User: The target is a PilZ domain-containing protein from Spirochaetia, possibly just one domain of it.

Target sequence: MGGGSRNREDNLSQEKRQHPRLPFKRQLTIFAESPQLKKTIEYDATGINLSRGGILLSSRADFAEGTRCTLTFHDVNESTVSRTGIIRRVQTPPDMNLPEPEHLYGIEFDDLISEEALATMIGTTS

Starting nanobody, numbered sequentially: QVQLQESGGGTVQPGGSLKLSCSAAPELARRLRRWGWFRQAPGQEREFVAGIFWRSGITYYADSVKGRFTISRDNAMNAVYLQMNSVKAEDTAVYYCAASPESILSTSESDFDYWGQGTQVTVSS

The two are predicted to dock like this:
Amino acid sequence: MGGGSRNREDNLSQEKRQHPRLPFKRQLTIFAESPQLKKTIEYDATGINLSRGGILLSSRADFAEGTRCTLTFHDVNESTVSRTGIIRRVQTPPDMNLPEPEHLYGIEFDDLISEEALATMIGTTS
Amino acid sequence: QVQLQESGGGTVQPGGSLKLSCSAAPELARRLRRWGWFRQAPGQEREFVAGIFWRSGITYYADSVKGRFTISRDNAMNAVYLQMNSVKAEDTAVYYCAASPESILSTSESDFDYWGQGTQVTVSS
Repeated sequence: MGGGSRNREDNLSQEKRQHPRLPFKRQLTIFAESPQLKKTIEYDATGINLSRGGILLSSRADFAEGTRCTLTFHDVNESTVSRTGIIRRVQTPPDMNLPEPEHLYGIEFDDLISEEALATMIGTTS
Repeated sequence: QVQLQESGGGTVQPGGSLKLSCSAAPELARRLRRWGWFRQAPGQEREFVAGIFWRSGITYYADSVKGRFTISRDNAMNAVYLQMNSVKAEDTAVYYCAASPESILSTSESDFDYWGQGTQVTVSS
């Protein structure tokens, strides 16, 4: 049982099962507003892990926490998958020698993805 | 220099449909990340019509054509299309295909680096 901190929660509920994070090393694109350009851009990103509720990914593009985004990638059947969400976490490793550092983005999806869709995204379909 | 090639222009009646096509040589097409269509009526400035991001397929449109025009892409053919439906007299213009290696959401012609020579669309009864 993945038990985290509590929300408010009413104490009437059992602790909810957390959605596991699975390795997700796929290329995708992120479509979001660039704070430097003040324009929406499309940029390359690399997945790190994925759950039904969100994704951790990296990109050289600079985006602000709180920015809404659209993520697009291909599932194992080569079908285009698109998900919308919001950037909840931004972490940039301290490397002052890189001109374009790699940023880590934790993104919360607007809607939970189904178990079936998750399996198709990560390649565990039977 | 002509770097994109449009086709499909012609005469169409009001309310009719027409499909424009645009392509680039493979070595150029591999670098293009955003494509669009602009148009210019006589005596007017060239205006944005529709755009598409190549990798994601995300599209965006000028308000004047939303719901009537559809931009699409064909990855295998390195081609972009503009399906024009429910055309109106004010759609009469030379239509230009445009593209950029940069994936920036913009309707400004200065943010497109490669252009075709244009194809005439005439809406007449």

Model: Every structure and binding outcome discussed here is a computational prediction, not a measurement.

User: The first mutant carries Arg34→Gln and Ile58→Ala. The binder's Arg34 has no steady contact, while Ile58 in CDR2 rests against the target's Phe31 and Thr70. What happens?

Model: It ranks far lower, with no reliable binding geometry. Alanine may be too short to cover Phe31, though Gln34 could also contribute. The starting design remains the template.

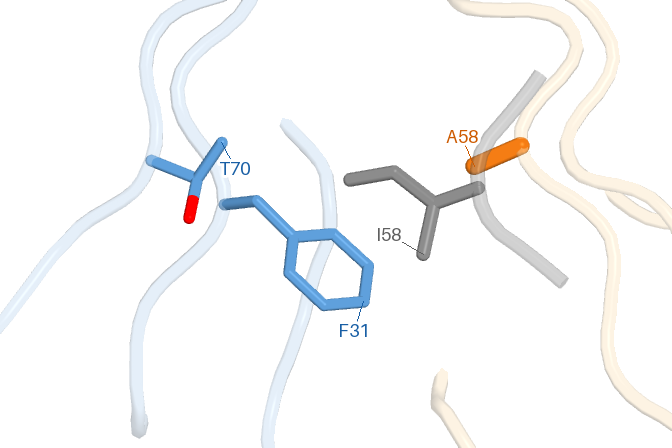
Ile58→Ala near Phe31 and Thr70, with the old side chain gray, the new one orange and target residues blue. Here and below, any dashes link polar atoms that lie close in one sampled model; the text follows the consensus of the predictions, so the two can differ.

User: What about Arg55→Asn with Ser103→Ala? Arg55 touches the target's Thr29 and forms a salt bridge with Asp44. Ser103 in CDR3 lies against target Glu42, making a backbone-to-backbone hydrogen bond and a second hydrogen bond.

Model: The pair is predicted to stabilize the complex greatly and becomes the template. Asn55 trades arginine's contacts for a backbone hydrogen bond with target His74. Ala103 keeps the packing and backbone pairing with Glu42, and Ile58 leaves Thr70. Lost polar contacts don't readily explain the gain.

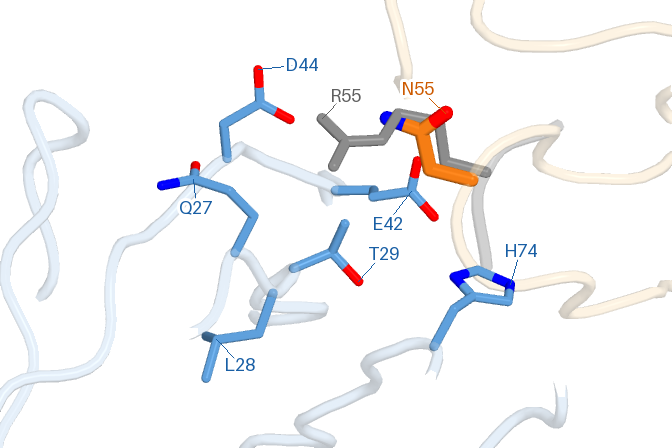
Arg55→Asn beside target Thr29, Asp44 and His74.

User: And Phe53→Glu with Ala103→Gly? Phe53 in CDR2 leans on the target's Phe31 and Glu42, and Ala103 pairs with Glu42's backbone.

Model: This is expected to hurt badly, and the binder's placement becomes uncertain. Glu53 would put negative charge near Glu42, while glycine may loosen the loop.

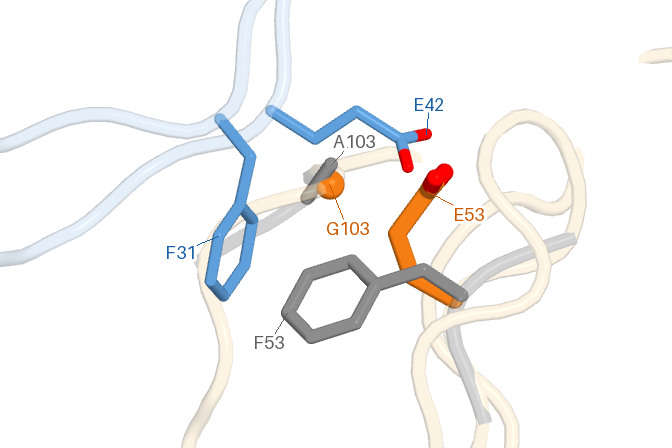
Phe53→Glu and Ala103→Gly overlaid on the template's pose, near target Phe31 and Glu42.

User: Suppose those same two Glu42 neighbors grow, with Phe53→Trp and Ala103→Ile?

Model: The mutant ranks far below the template and has no dependable docked position. Either larger side chain might crowd the target's strand.

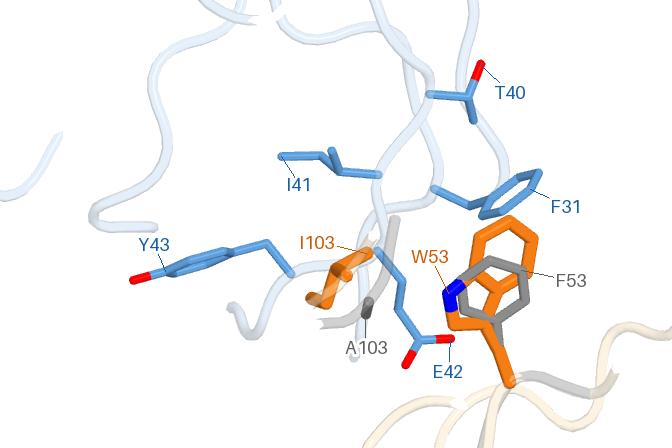
Phe53→Trp and Ala103→Ile overlaid on the template's pose, near target Phe31, Ile41 and Glu42.

User: How about Phe53→Asn and Ala103→Val, at those same contacts?

Model: Strong destabilization is predicted, again without a clear pose. Phenylalanine's fit against target Phe31 may be hard to replace, but all three mutants also alter Ala103, so the effects can't be separated.

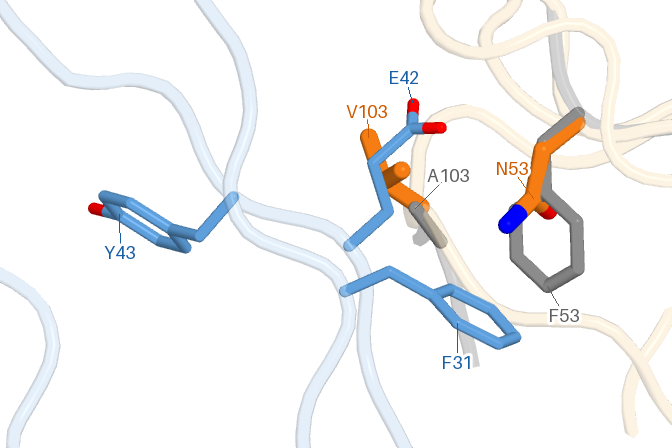
Phe53→Asn and Ala103→Val overlaid on the template's pose, near target Phe31, Glu42 and Tyr43.

User: Next are Arg34→Val and Asn55→Arg. Arg34 in CDR1 has no lasting target contact, and Asn55 hydrogen-bonds to target His74.

Model: This ranks higher and is the new template. Arg55 regains Thr29 and the Asp44 salt bridge, Ile58 returns to Thr70, and Val34 makes no steady contact. Restored charge pairing may help, which would suggest that the earlier gain came from Ala103, though no mutant isolates either.

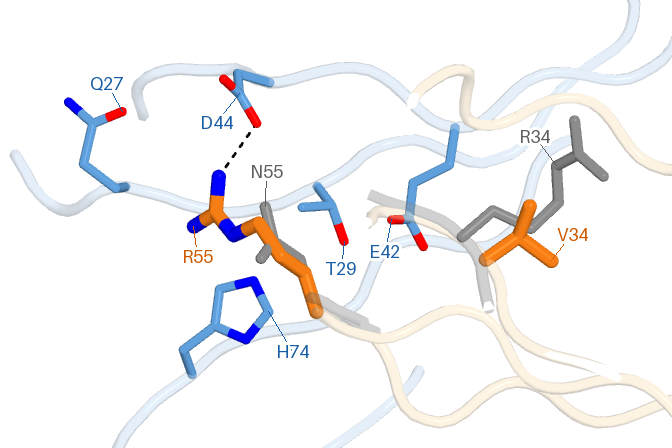
Asn55→Arg and Arg34→Val, with target Thr29, Asp44 and His74.

User: What of Arg55→Phe with Asp111→Asn? Arg55 holds the target's Thr29 and Asp44, while Asp111 in CDR3 only grazes target Lys39.

Model: They are predicted to destabilize the complex severely, leaving its arrangement unresolved. Both remove a charge complementary to the target. Asparagine works at position 55 without a salt bridge, however, so the ring's bulk may also matter.

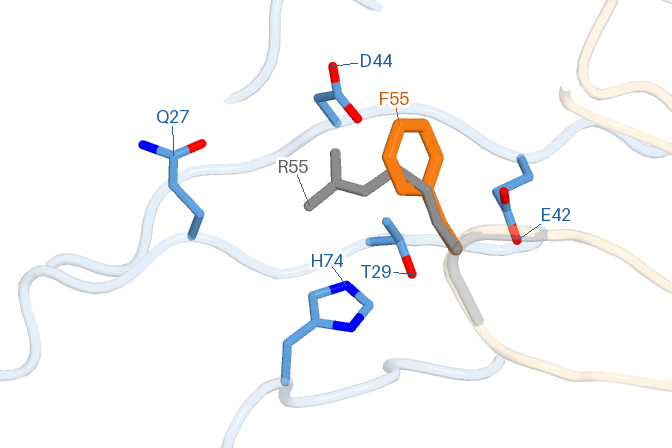
Arg55→Phe overlaid on the template's pose, near target Thr29, Glu42 and Asp44.

User: And Ser56→Gly with Leu105→Lys? Ser56 hydrogen-bonds to the target's Glu42 and touches Thr72. Leu105 contacts target Phe31 and Thr40, pairing backbones with the latter.

Model: The mutant ranks lower. Gly56 makes a backbone hydrogen bond to Glu42 but loses Thr72, and Lys105 retains Thr40 but loses Phe31. Reduced packing is a plausible cause.

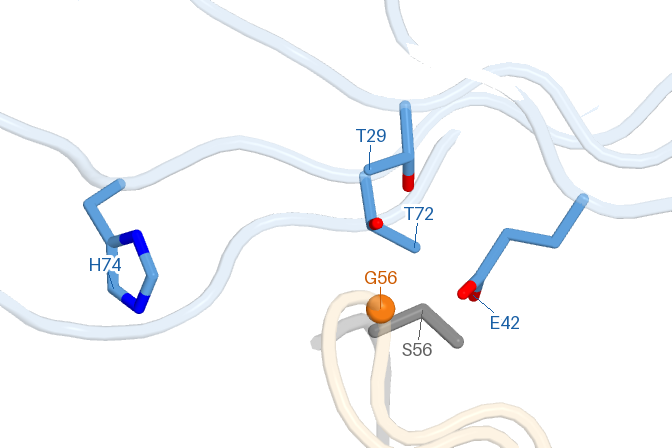
Ser56→Gly near target Glu42 and Thr72.

User: How do Ile58→Val and Ser108→Asp fare? Ile58 spans the target's Phe31 and Thr70, and Ser108 in CDR3 has no regular partner.

Model: They are expected to hurt substantially. Val58 reaches only Phe31, and Asp108 finds no steady contact. The shorter side chain may fill the space less well, although the added charge could matter too.

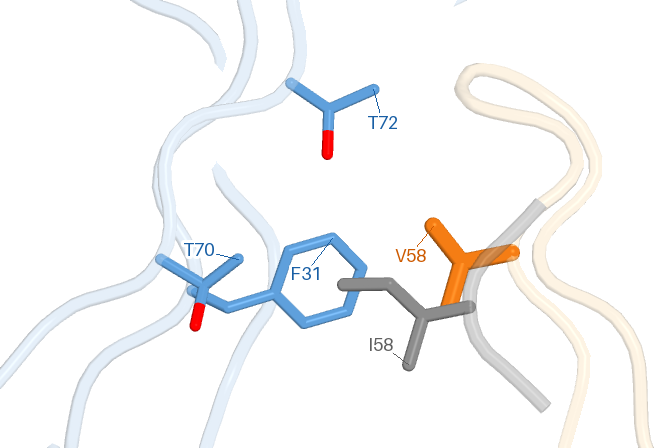
Ile58→Val near target Phe31, Thr70 and Thr72.

User: Now Arg33→Trp and Ile104→Val. In this template, Arg33 in CDR1 forms salt bridges with the target's Glu42 and Asp44, and Ile104 lies against target Lys39.

Model: The ranking drops sharply. Trp33 merely brushes Glu42, while Val104 still touches Lys39. Losing a positive charge beside two acidic residues is a likely contributor.

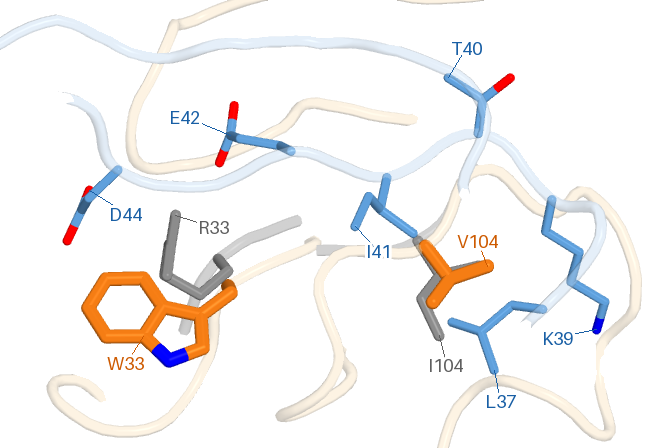
Arg33→Trp and Ile104→Val, with target Lys39, Glu42 and Asp44.

User: What about Ile104→His and Leu105→Val? Ile104 contacts the target's Lys39, and Leu105 covers Phe31 and Thr40.

Model: A large destabilization is predicted. Yet His104 touches both Lys39 and Ile41, and Val105 keeps leucine's partners and backbone bond. The contacts don't account for this result.

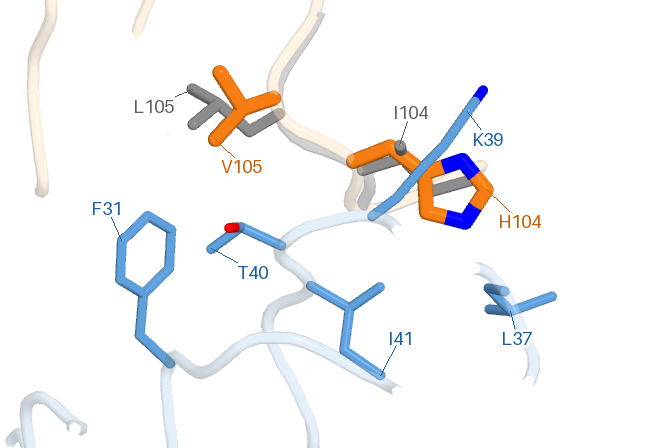
Ile104→His and Leu105→Val near target Phe31, Lys39, Thr40 and Ile41.

User: And Ser100→Ala with Glu102→Arg? Neither CDR3 residue consistently touches the target.

Model: The pair is expected to help and is carried into the template. Neither new residue makes a steady contact, so any explanation is indirect, perhaps a better loop shape or a charge more suited to the target's acidic patch.

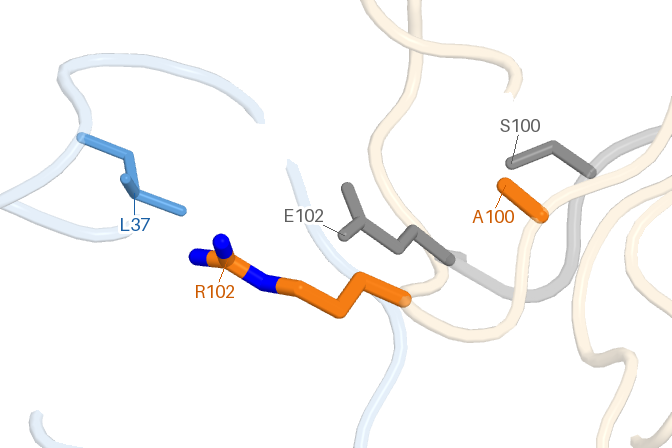
Ser100→Ala and Glu102→Arg, with target Leu37.

User: How about Arg33→Ile and Leu105→Ile? Arg33 now only skims the target's Glu42, and Leu105 rests on Thr40 and pairs with its backbone.

Model: This ranks much lower, with no trustworthy pose. Isoleucine, like valine, branches close to the backbone, which might not suit position 105. Losing Arg33's charge is another possibility.

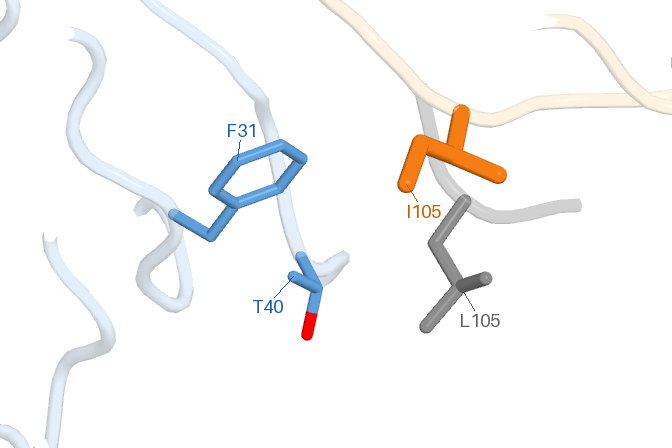
Leu105→Ile near target Phe31 and Thr40.

User: What do Arg55→His and Leu105→Pro do? Arg55 engages the target's Thr29 and Asp44, and Leu105 has its backbone bond to Thr40.

Model: They are predicted to destabilize the complex heavily, and no convincing docking emerges. Proline lacks the amide hydrogen used in strand pairing, and the shorter, mostly neutral histidine is unlikely to preserve the salt bridge.

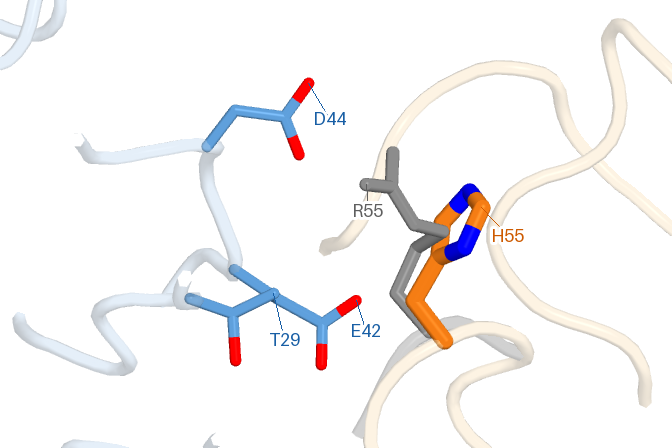
Arg55→His overlaid on the template's pose, near target Thr29, Glu42 and Asp44.

User: And Phe53→Ala with Ser56→Lys? Phe53 sits against the target's Phe31 and Glu42, while Ser56 hydrogen-bonds twice to Glu42 and touches Thr72.

Model: The mutant falls far down the ranking, its position on the target uncertain. Alanine removes the aromatic packing, and lysine may be too long for serine's niche despite complementing Glu42's charge.

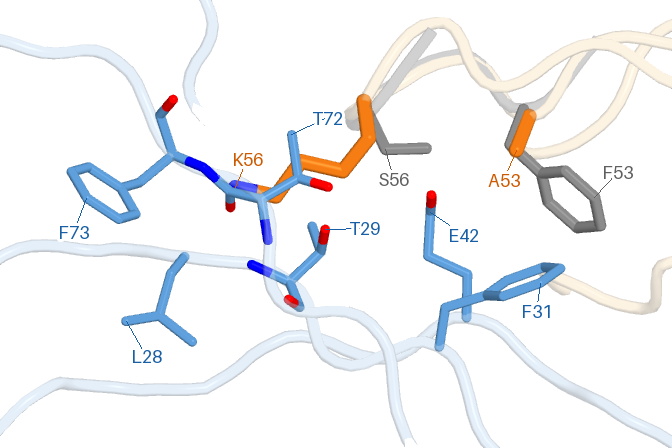
Phe53→Ala and Ser56→Lys overlaid on the template's pose, near target Phe31, Glu42 and Thr72.

User: What about Ser56→Thr and Ile58→Val? Ser56 has those same contacts, and Ile58 now touches only the target's Phe31.

Model: These are expected to hurt considerably. Thr56 adds Thr29 and Phe31 to its Thr72 contact and keeps one hydrogen bond to Glu42, but loses the backbone one. Val58 still meets Phe31. Threonine's methyl may displace the loop, though both mutants carrying Val58 rank far lower.

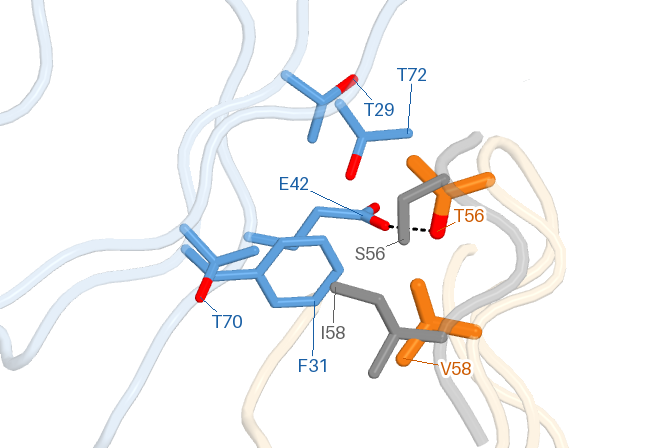
Ser56→Thr and Ile58→Val near target Thr29, Phe31, Glu42 and Thr72.

User: Which design is best overall, and what does this target want?

Model: The best carries Arg34→Val, Ser100→Ala, Glu102→Arg and Ser103→Ala. It ranks far above the start, with a confidently predicted interface.

Final sequence: QVQLQESGGGTVQPGGSLKLSCSAAPELARRLRVWGWFRQAPGQEREFVAGIFWRSGITYYADSVKGRFTISRDNAMNAVYLQMNSVKAEDTAVYYCAAAPRAILSTSESDFDYWGQGTQVTVSS

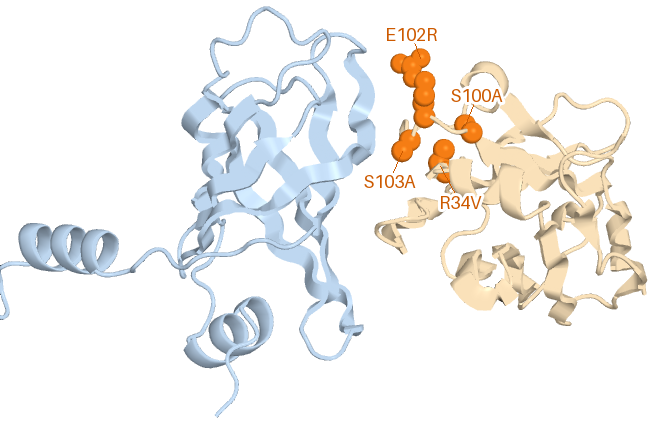
The final complex, with the target pale blue, the binder pale orange and side chains that differ from the start as orange spheres.

The predictions favor a CDR3 that pairs backbones with the target's strand, with a small Ala103 opposite Glu42 and Leu105 opposite Thr40. Between them, hydrophobic Ile104 lies against the target's Leu37 and Lys39, and acidic Asp111 forms a salt bridge with that lysine.

In CDR2, they favor aromatic Phe53 and aliphatic Ile58 around target Phe31, a compact Ser56 hydrogen-bonding to Glu42, and a long, positive Arg55 reaching Asp44. Arg33 also seems worth keeping near those acidic residues.

Since every mutant changes two residues, the cautions are tentative. The predictions argue against replacing Phe53, shortening Ile58, enlarging Ser56 or Ala103, putting a ring at position 55, and using proline, valine or isoleucine at position 105.